# Side-chain swaps in a minibinder against acetolactate synthase

The target is acetolactate synthase from Roseobacteraceae, and the sequence used here may represent just one domain of the protein.

Target sequence: MSFVAAFAFTASFAVHPVIEVPSGQPLELYEVLVDEVGAEAWVRFRFLAPDISRLGGTVSFADAEGDLAYLCAQVALPYLSEFALSADVVAVTLLDRPVEFGQSDPDATQFIDVFRVTSGSCIWEGL

The binding site spans several strands, with neighbouring loops and helical residues. It offers nonpolar side chains (Val37, Trp42, Phe61, Ile112, Leu127), basic ones (Arg44, Arg46, Arg54, Arg116) and acidic ones (Glu40, Asp113, Glu125). The binder is an 82-residue miniprotein that meets this surface with its own strands and loops.

Starting binder: MTKTTITRELTIDGKRRAVRLTVLEKDGRTMAKVLIAPADRPGYDQQSADVFLFVKDADGNWLNASDNGDVSVVLEAIRQLL

Folding the sequences together gives this model.
């Protein structure tokens, strides 16, 4: 039986730097997790992005697609380098509110996209 | 490479849901992305959809690659469409 040894580096209420993304929406890094999906090493970058909320937000998945790619290249890759983390895949998740990884909240909205990490670049998987 | 996209309104557990499923087969690997709207919302509305991801494992089963751990409705949507 494969168990997930997801190491959450911190679950903190510390104020994070403002991240400027192409859509202009506000967001902040909430959590970085090391995970395994199938036989691949995944590193998940989870961001809080209140404006994606289906309960009144103005940012759809179509609006946010560029933000997800931007966050991979501009936040995830430098983070991996700085902390000497290896990843086959970077997963970028936007959440409109804090939700513990692996749980669900019926009022929460989530967007996700994935990128293969090759030669210091984020390569969109094509989905 | 094979990419298949299906857009449909489904009934799951007695509730209607707008769903868009994309399946990508590339380099011996199969992945699925599902956009799924809340139950019984009128119309098809990308603004209200959630996004889920799956990877097909070696046994042909869909492995949840999303952050949300409760994917039973989404898996049923995939089953109805494929």
């Amino acid at each position: 039986m494969s168990f997930v040894a997801a190491f959450a580096f911190t679950a903190s209420f510390a104020v994070h730097p403002v991240i400027e993304v192409p859509s202009g929406q506000p967001l902040e890094l909430y959590e970085v997790l090391v995970d395994e999906v199938g036989a691949e090493a995944w590193v998940r970058f989870r961001f809080l992005a209140p404006d994606i909320s289906r309960l009144g937000g103005t940012v759809s998945f179509a609006d946010a697609e560029g933000d997800l790619a931007y966050l991979c290249a501009q936040v995830a890759l430098p983070y991996l380098s700085e902390f000497a983390l290896s990843a086959d895949v970077v997963a970028v998740t936007l959440l409109d509110r804090p939700v513990e990884f692996g749980q669900s909240d019926p009022d929460a909205t989530q967007f996700i996209d994935v990128f293969r990490v090759t030669s210091g670049s984020c390569i969109w998987e094509g989905l | 490479m094979t990419k298949t996209t299906i857009t449909r309104e489904l009934t799951i557990d007695g509730k209607r849901r707008a769903v868009r499923l994309t399946v990508l087969e590339k380099d011996g690997r199969t992945m699925a992305k599902v956009l799924i709207a809340p139950a019984d919302r009128p119309g098809y509305d990308q603004q209200s959809a959630d996004v889920f991801l799956f990877v097909k494992d070696a046994d042909g089963n869909w492995l949840n690659a999303s952050d949300n751990g409760d994917v039973s409705v989404v898996l049923e949507a995939i089953r109805q469409l494929l």

Every structure and outcome here comes from computational prediction, and none from an experiment. Each variant is made from, and compared with, the best design so far, called the template. Swaps always refer to binder positions.

## G69S

With G69S, predicted binding worsens. In a binder loop, Gly69 forms backbone hydrogen bonds with the target's Gly102 and Gln103. Serine still bonds to Gly102 and rests against it, but loses Gln103. Glycine, having no side chain, probably lets the two backbones approach more closely. The template keeps Gly69.

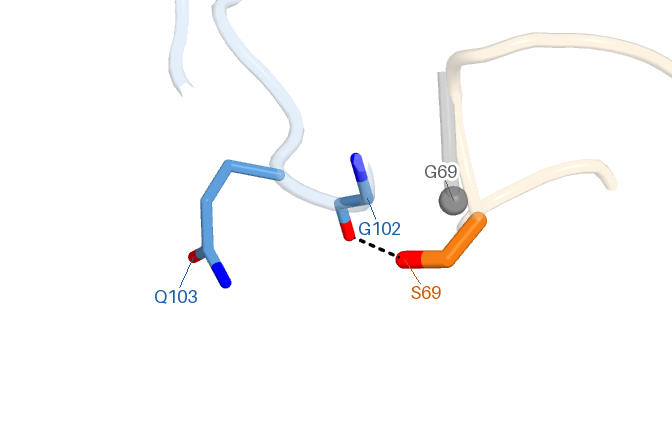
G69S beside target Gly102 and Gln103, with the old residue in gray, the new in orange and the target's in blue. These views use one predicted model apiece and draw its polar contacts as dashes; the text goes by what most predictions agree on, which may be fewer bonds.

## L24S/D67I

Following L24S/D67I, the modelled complex is much less stable. The binder's Leu24, on strand 2, lies against target Gly126 and Leu127, whereas serine only grazes Leu127. Loop residue Asp67 forms salt bridges with target Arg44 and Arg46 and hydrogen bonds with Thr93 and Gly102. Isoleucine retains only packing, against Arg44 and Phe101. Either loss could matter, and neither swap is kept.

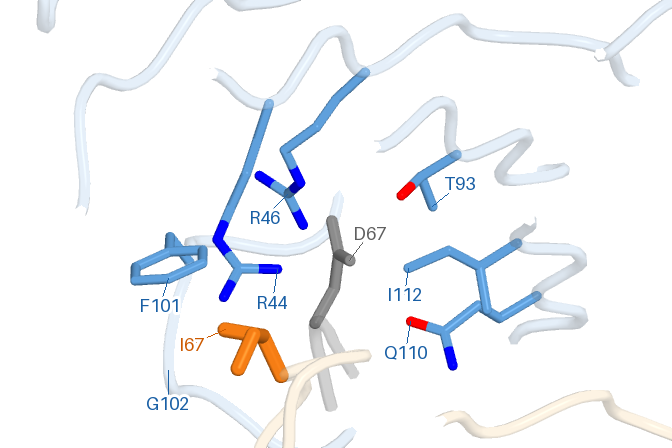
D67I among target Arg44, Arg46, Thr93 and Phe101.

## R29L/P38H

R29L/P38H is predicted to bind on a par with the template. On binder strand 3, Arg29 pairs with target Glu40 and Glu125 but also sits near the positive Arg116. Leucine gives up both attraction and repulsion and leans on Glu40, so the effects may cancel. His38 touches target Arg54 as proline did. The template is unchanged.

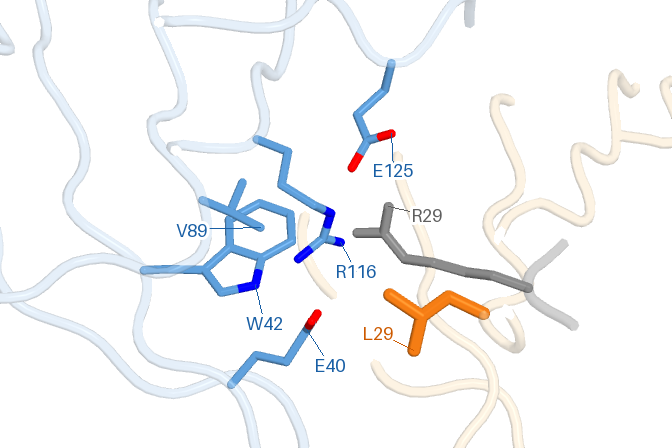
R29L near target Glu40, Arg116 and Glu125.

## D50L/F52Y/V55N/N68R

With D50L/F52Y/V55N/N68R, predicted binding improves. In the binder loop, Arg68 hydrogen-bonds to target Ser104 and Gln110, where asparagine touched Ser104 and bonded to Gln110 through its backbone. On strand 4, Leu50 trades a salt bridge with target Arg54 for contact with Pro106, and Asn55 trades contact with Trp42 for a hydrogen bond to Glu40. Tyr52, like the phenylalanine before it, hardly reaches the target. No single swap can be credited, and all four enter the template.

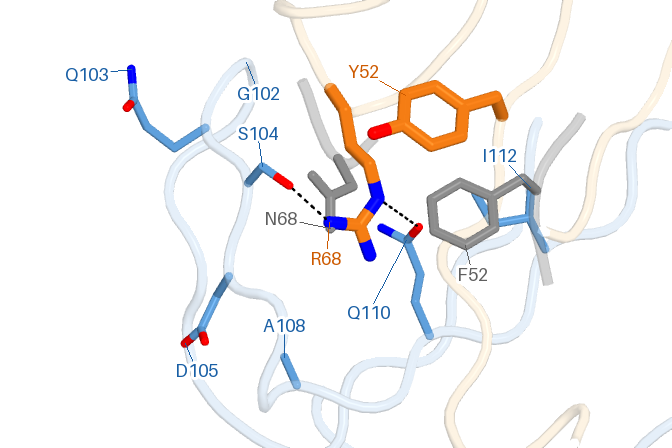
N68R and F52Y near target Ser104, Gln110 and Ile112.

## R68Y

After R68Y, the computed complex is less stable. Tyrosine lies against target Ser104 and Gln110 without arginine's hydrogen bonds to them. A flexible side chain with a polar tip seems to suit this polar patch better than a rigid ring. Arg68 stays.

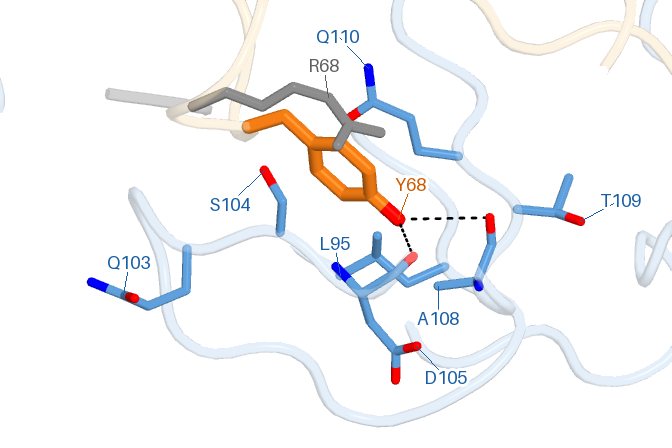
R68Y beside target Ser104 and Gln110.

## K26E/K33P/Q46M/S48D

K26E/K33P/Q46M/S48D is predicted to be a far poorer binder, and its position on the target cannot be modelled reliably. In the template, Lys33 on strand 3 engages target Ile112, Asp113 and Leu127, and loop residue Gln46 touches Phe61. Binder Lys26 and Ser48 are peripheral. Proline lacks the backbone NH used in strand pairing, which makes K33P a plausible but unproven cause. The variant is dropped.

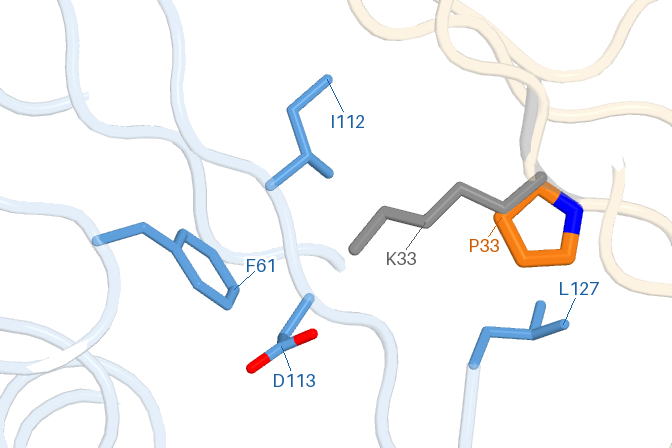
K33P, laid onto the template's pose, near target Ile112, Asp113 and Leu127.

## R29S/M31F

With R29S/M31F, predicted binding worsens sharply. Serine at binder position 29 loses the salt bridge to target Glu125 and scarcely reaches Glu40 or Arg116. Further along strand 3, Phe31 meets the same target residues as methionine: Trp42, Glu125 and Leu127. The lost charge pair alone is a doubtful explanation, since Leu29 was tolerated, so serine's small size or the ring's stiffness may contribute. Both swaps are discarded.

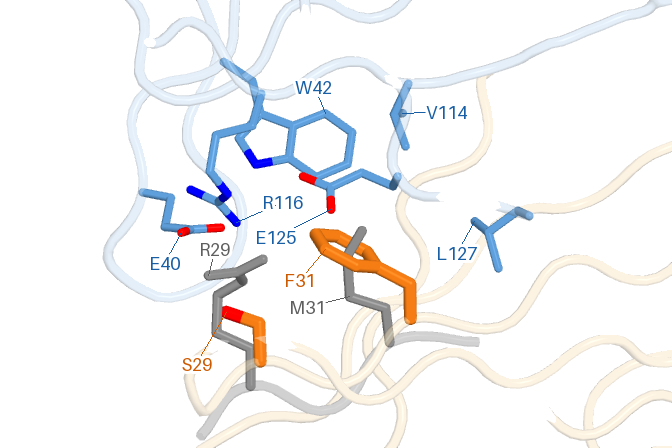
M31F and R29S near target Trp42, Arg116, Glu125 and Leu127.

## R29D/D67Q

Following R29D/D67Q, the modelled complex is much less stable. The binder's Asp29 abandons target Glu125 and brings a negative charge close to Glu40. Gln67 preserves contact with target Phe101 and the backbone bond to Gly102, but loses the salt bridges to Arg44 and Arg46 and the hydrogen bonds to Thr93 and Gln110. Both swaps appear to spoil the charge match, and the template stands.

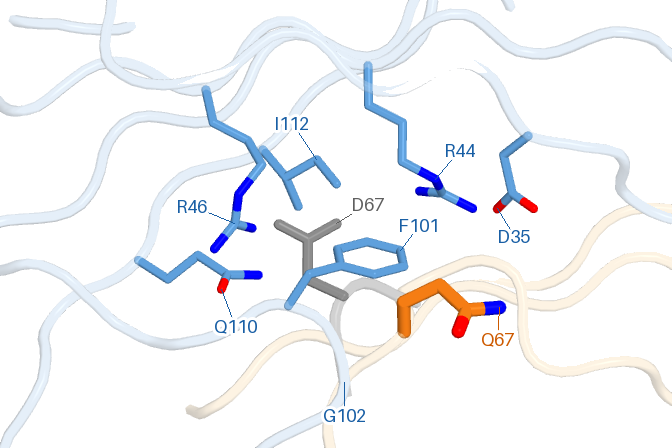
D67Q near target Arg44, Arg46, Phe101 and Gly102.

## R17Y

R17Y is predicted to bind better than the template. Neither arginine nor tyrosine at this strand 2 position makes a consistent contact with the target, so direct contacts do not explain the gain. Elsewhere, binder Lys26 gains a salt bridge to target Glu125 and Gln46 engages Phe111 and Ile112, while some other contacts lapse. The effect may be indirect. Tyr17 joins the template.

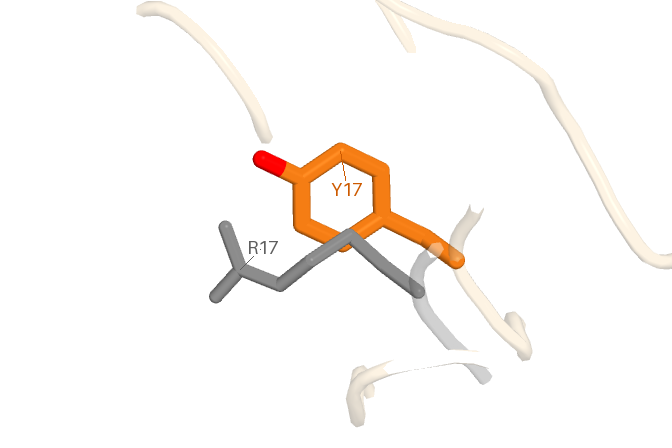
R17Y, with no target residue close enough to be drawn.

## K26V/L63Y

With K26V/L63Y, predicted binding holds steady. Valine on binder strand 2 gives up the salt bridge between Lys26 and target Glu125. On strand 5, Tyr63 settles against target Val37 and Gly38, which leucine only brushed. The changes may offset each other, or both may matter little. Neither is carried forward.

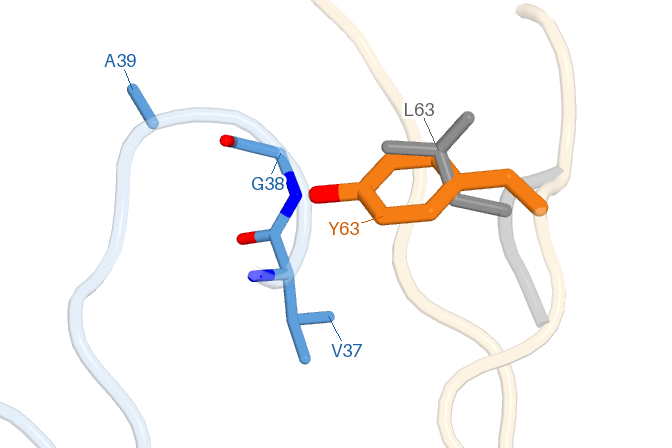
L63Y beside target Val37 and Gly38.

## Y52F

After Y52F, the computed complex is about equally stable. The binder's Tyr52 only skims target Ser104, and phenylalanine makes no lasting contact. The hydroxyl therefore seems dispensable, which suggests that the earlier four-swap gain owed little to F52Y. The template retains Tyr52.

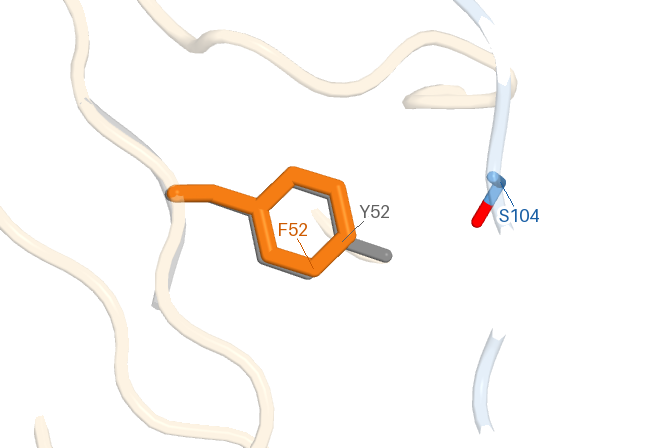
Y52F near target Ser104.

## K3Q/L24Q/R29Q/D70H

K3Q/L24Q/R29Q/D70H is predicted to be a far poorer binder, and it shifts on the target. Gln24 replaces leucine's packing against target Gly126 and Leu127 with a hydrogen bond to the Glu125 backbone, while Gln29 loses the salt bridge to Glu125. Gln3, on strand 1, keeps lysine's bond to the target's Gly126 backbone, and loop position 70 remains marginal. A weaker hold on the target's C-terminal end may explain the shift. None of the swaps is kept.

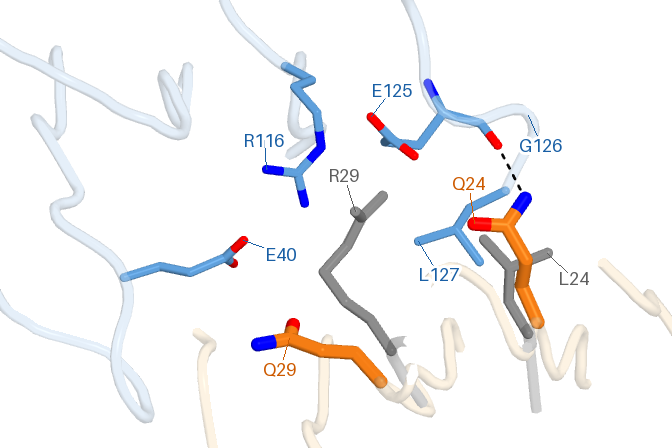
R29Q and L24Q near target Glu40, Glu125, Gly126 and Leu127.

## A65F

With A65F, predicted binding worsens sharply. Both residues at this binder loop position touch target Val37 and Trp42 and bond to Arg44 through the backbone, so the local contacts do not explain the drop. Further away, binder Lys26 loses target Glu125 and Gln46 loses Phe61, while other contacts form. The ring may be too bulky, forcing the interface to readjust. Ala65 stays.

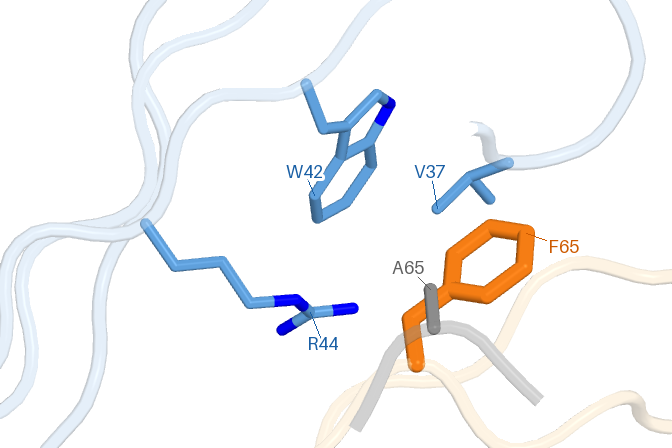
A65F against target Val37, Trp42 and Arg44.

## R29D

Following R29D, the modelled complex is less stable. The binder loses its salt bridge to target Glu125 and its packing against Arg116, and places a carboxylate near Glu40. Since neutral leucine was tolerated, repulsion probably contributes. The drop is smaller than with R29D/D67Q, suggesting that D67Q added a cost of its own, although that template differed at position 17. Arg29 is retained.

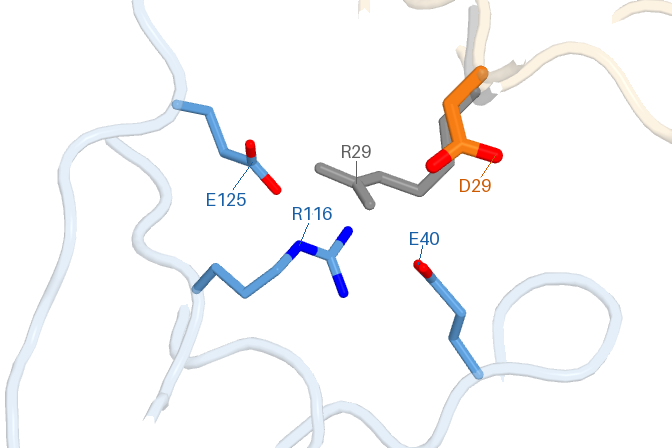
R29D near target Glu40, Arg116 and Glu125.

## L50D/N55V

L50D/N55V is predicted to bind better than the template. Both swaps restore starting residues on strand 4. Asp50 regains the salt bridge to target Arg54, which leucine hardly reached. Val55 gives up the hydrogen bond to target Glu40 and covers Trp42 as well as Val37, while binder Arg29 pairs with Glu40 again.

The pair enters the template, though its separate contributions are unknown. A favorable group of swaps can evidently include unhelpful members, and by inference N68R is the likeliest source of the earlier four-swap gain.

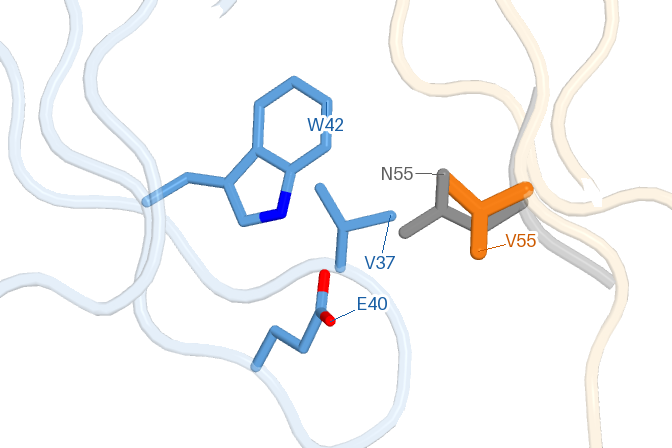
N55V beside target Val37, Glu40 and Trp42.

## T22V/A32Q/V51R/Y52E

With T22V/A32Q/V51R/Y52E, predicted binding worsens sharply and the binder changes position. On strand 4, Val51 sits against target Gln110 and Ile112, whereas arginine leaves both and merely grazes Phe61. Binder positions 22, 32 and 52 lose contacts that were already faint. A long, charged residue probably fits poorly in valine's place, but the other swaps could also disturb the binder's sheet. The template is unchanged.

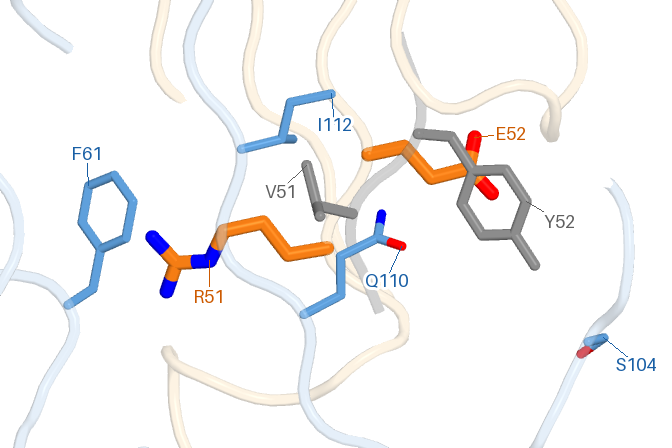
V51R and Y52E near target Phe61, Ser104, Gln110 and Ile112.

## A32R/Q46N/Q47D/D67Q

After A32R/Q46N/Q47D/D67Q, the computed complex is much less stable. The binder's Gln46 touches target Phe61 and Phe111 and bonds to the Ile112 backbone, and the shorter asparagine does none of this. Gln47 bonds to target Ile52, Arg54 and Val59, whereas aspartate only rests on Ser60. Gln67 again forfeits the salt bridges to target Arg44 and Arg46, and Arg32 makes no consistent contact. The cost cannot be divided among these losses, and the variant is dropped.

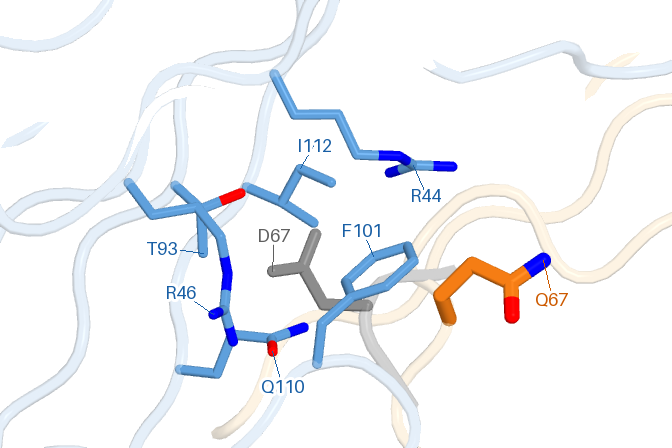
D67Q among target Arg44, Arg46, Thr93 and Phe101.

## D50E

D50E is predicted to be a far poorer binder. Glutamate keeps the salt bridge to target Arg54, and the only contact lost is between binder Asp67 and target Gln110, which hardly explains so large a drop. The extra methylene may impose awkward geometry. Since earlier templates accommodated leucine here, charge alone cannot define a good fit. Asp50 stays.

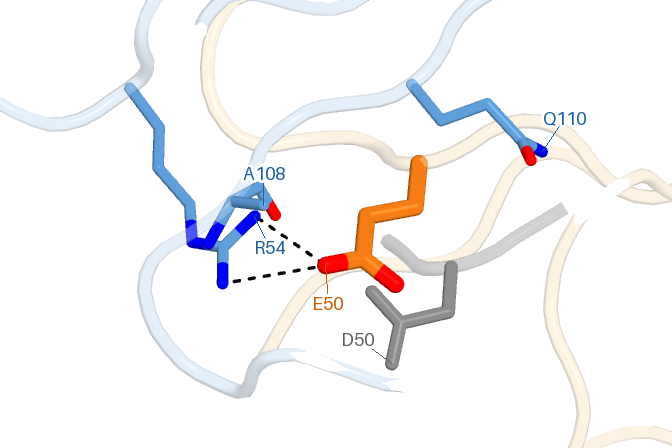
D50E near target Arg54, Ala108 and Gln110.

## R29A/A32Y/Q46V/A49E

With R29A/A32Y/Q46V/A49E, predicted binding worsens sharply. Ala29 loses the salt bridges to target Glu40 and Glu125, Val46 loses Phe61, Phe111 and Ile112, and Tyr32 has no stable partner. In the binder loop, Glu49 lacks alanine's backbone bond to target Arg54, and neighbouring Gln47 loses its bonds to Ile52 and Arg54. The loop appears to loosen, though no one swap can be blamed. None is kept.

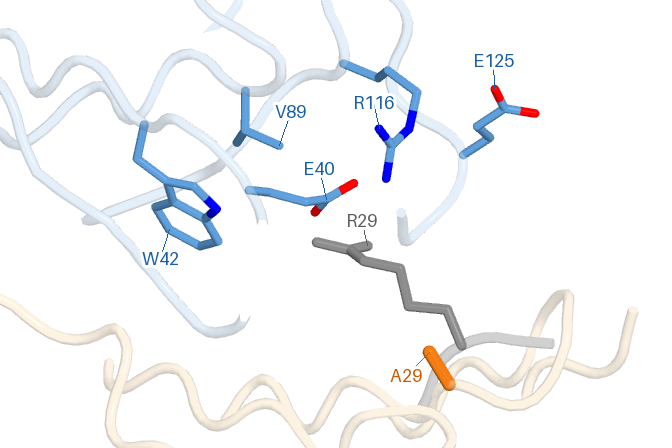
R29A near target Glu40, Arg116 and Glu125.

## The resulting design

The best design is the template reached with L50D/N55V, which differs from the start only by R17Y/F52Y/N68R. Its interface is modelled with confidence, and it is predicted to bind far better than the starting binder.

Final binder: MTKTTITRELTIDGKRYAVRLTVLEKDGRTMAKVLIAPADRPGYDQQSADVYLFVKDADGNWLNASDRGDVSVVLEAIRQLL

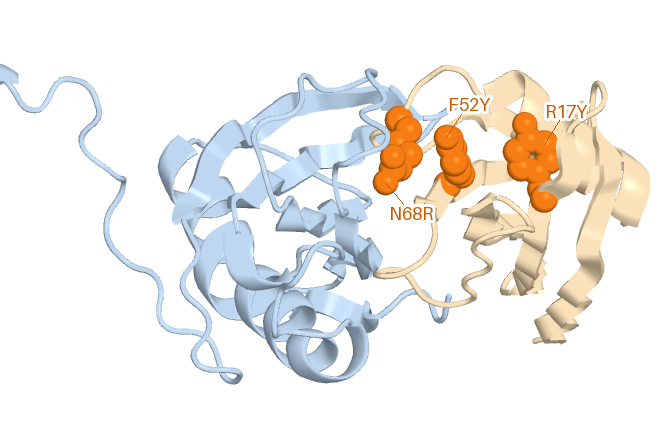
The whole final complex, with the target in pale blue, the binder in pale orange and side chains that differ from the start as orange spheres.

## What the target wants from a binder

The predictions favor a closely fitting loop at binder positions 65 to 69. It has a small alanine at 65 against target Val37 and Trp42, an aspartate at 67 facing Arg44 and Arg46, and a glycine at 69 beside Gly102. Arginine is preferred to tyrosine at 68, although in the final model it packs against target Gln110 without its earlier hydrogen bonds.

On binder strand 4, the favored combination is Asp50 opposite target Arg54, Val51 against Ile112, and Val55 against Val37 and Trp42. The binder's Gln46 and Gln47 reach the target backbone, while Leu24, Met31 and Lys33 gather around target Leu127. Support for these residues comes mostly from grouped swaps. At binder position 29, arginine suits target Glu40 and Glu125, though leucine was tolerated alongside P38H. Position 52 accepts tyrosine or phenylalanine, and tyrosine is favored at 17 for reasons the contacts leave unclear.

The clearest things to avoid, each predicted to weaken binding by itself, are phenylalanine at 65, glutamate at 50, serine at 69, tyrosine at 68 and aspartate at 29. Grouped swaps also argue against removing the charge at 67, making 24 polar, or placing proline at 33 or arginine at 51.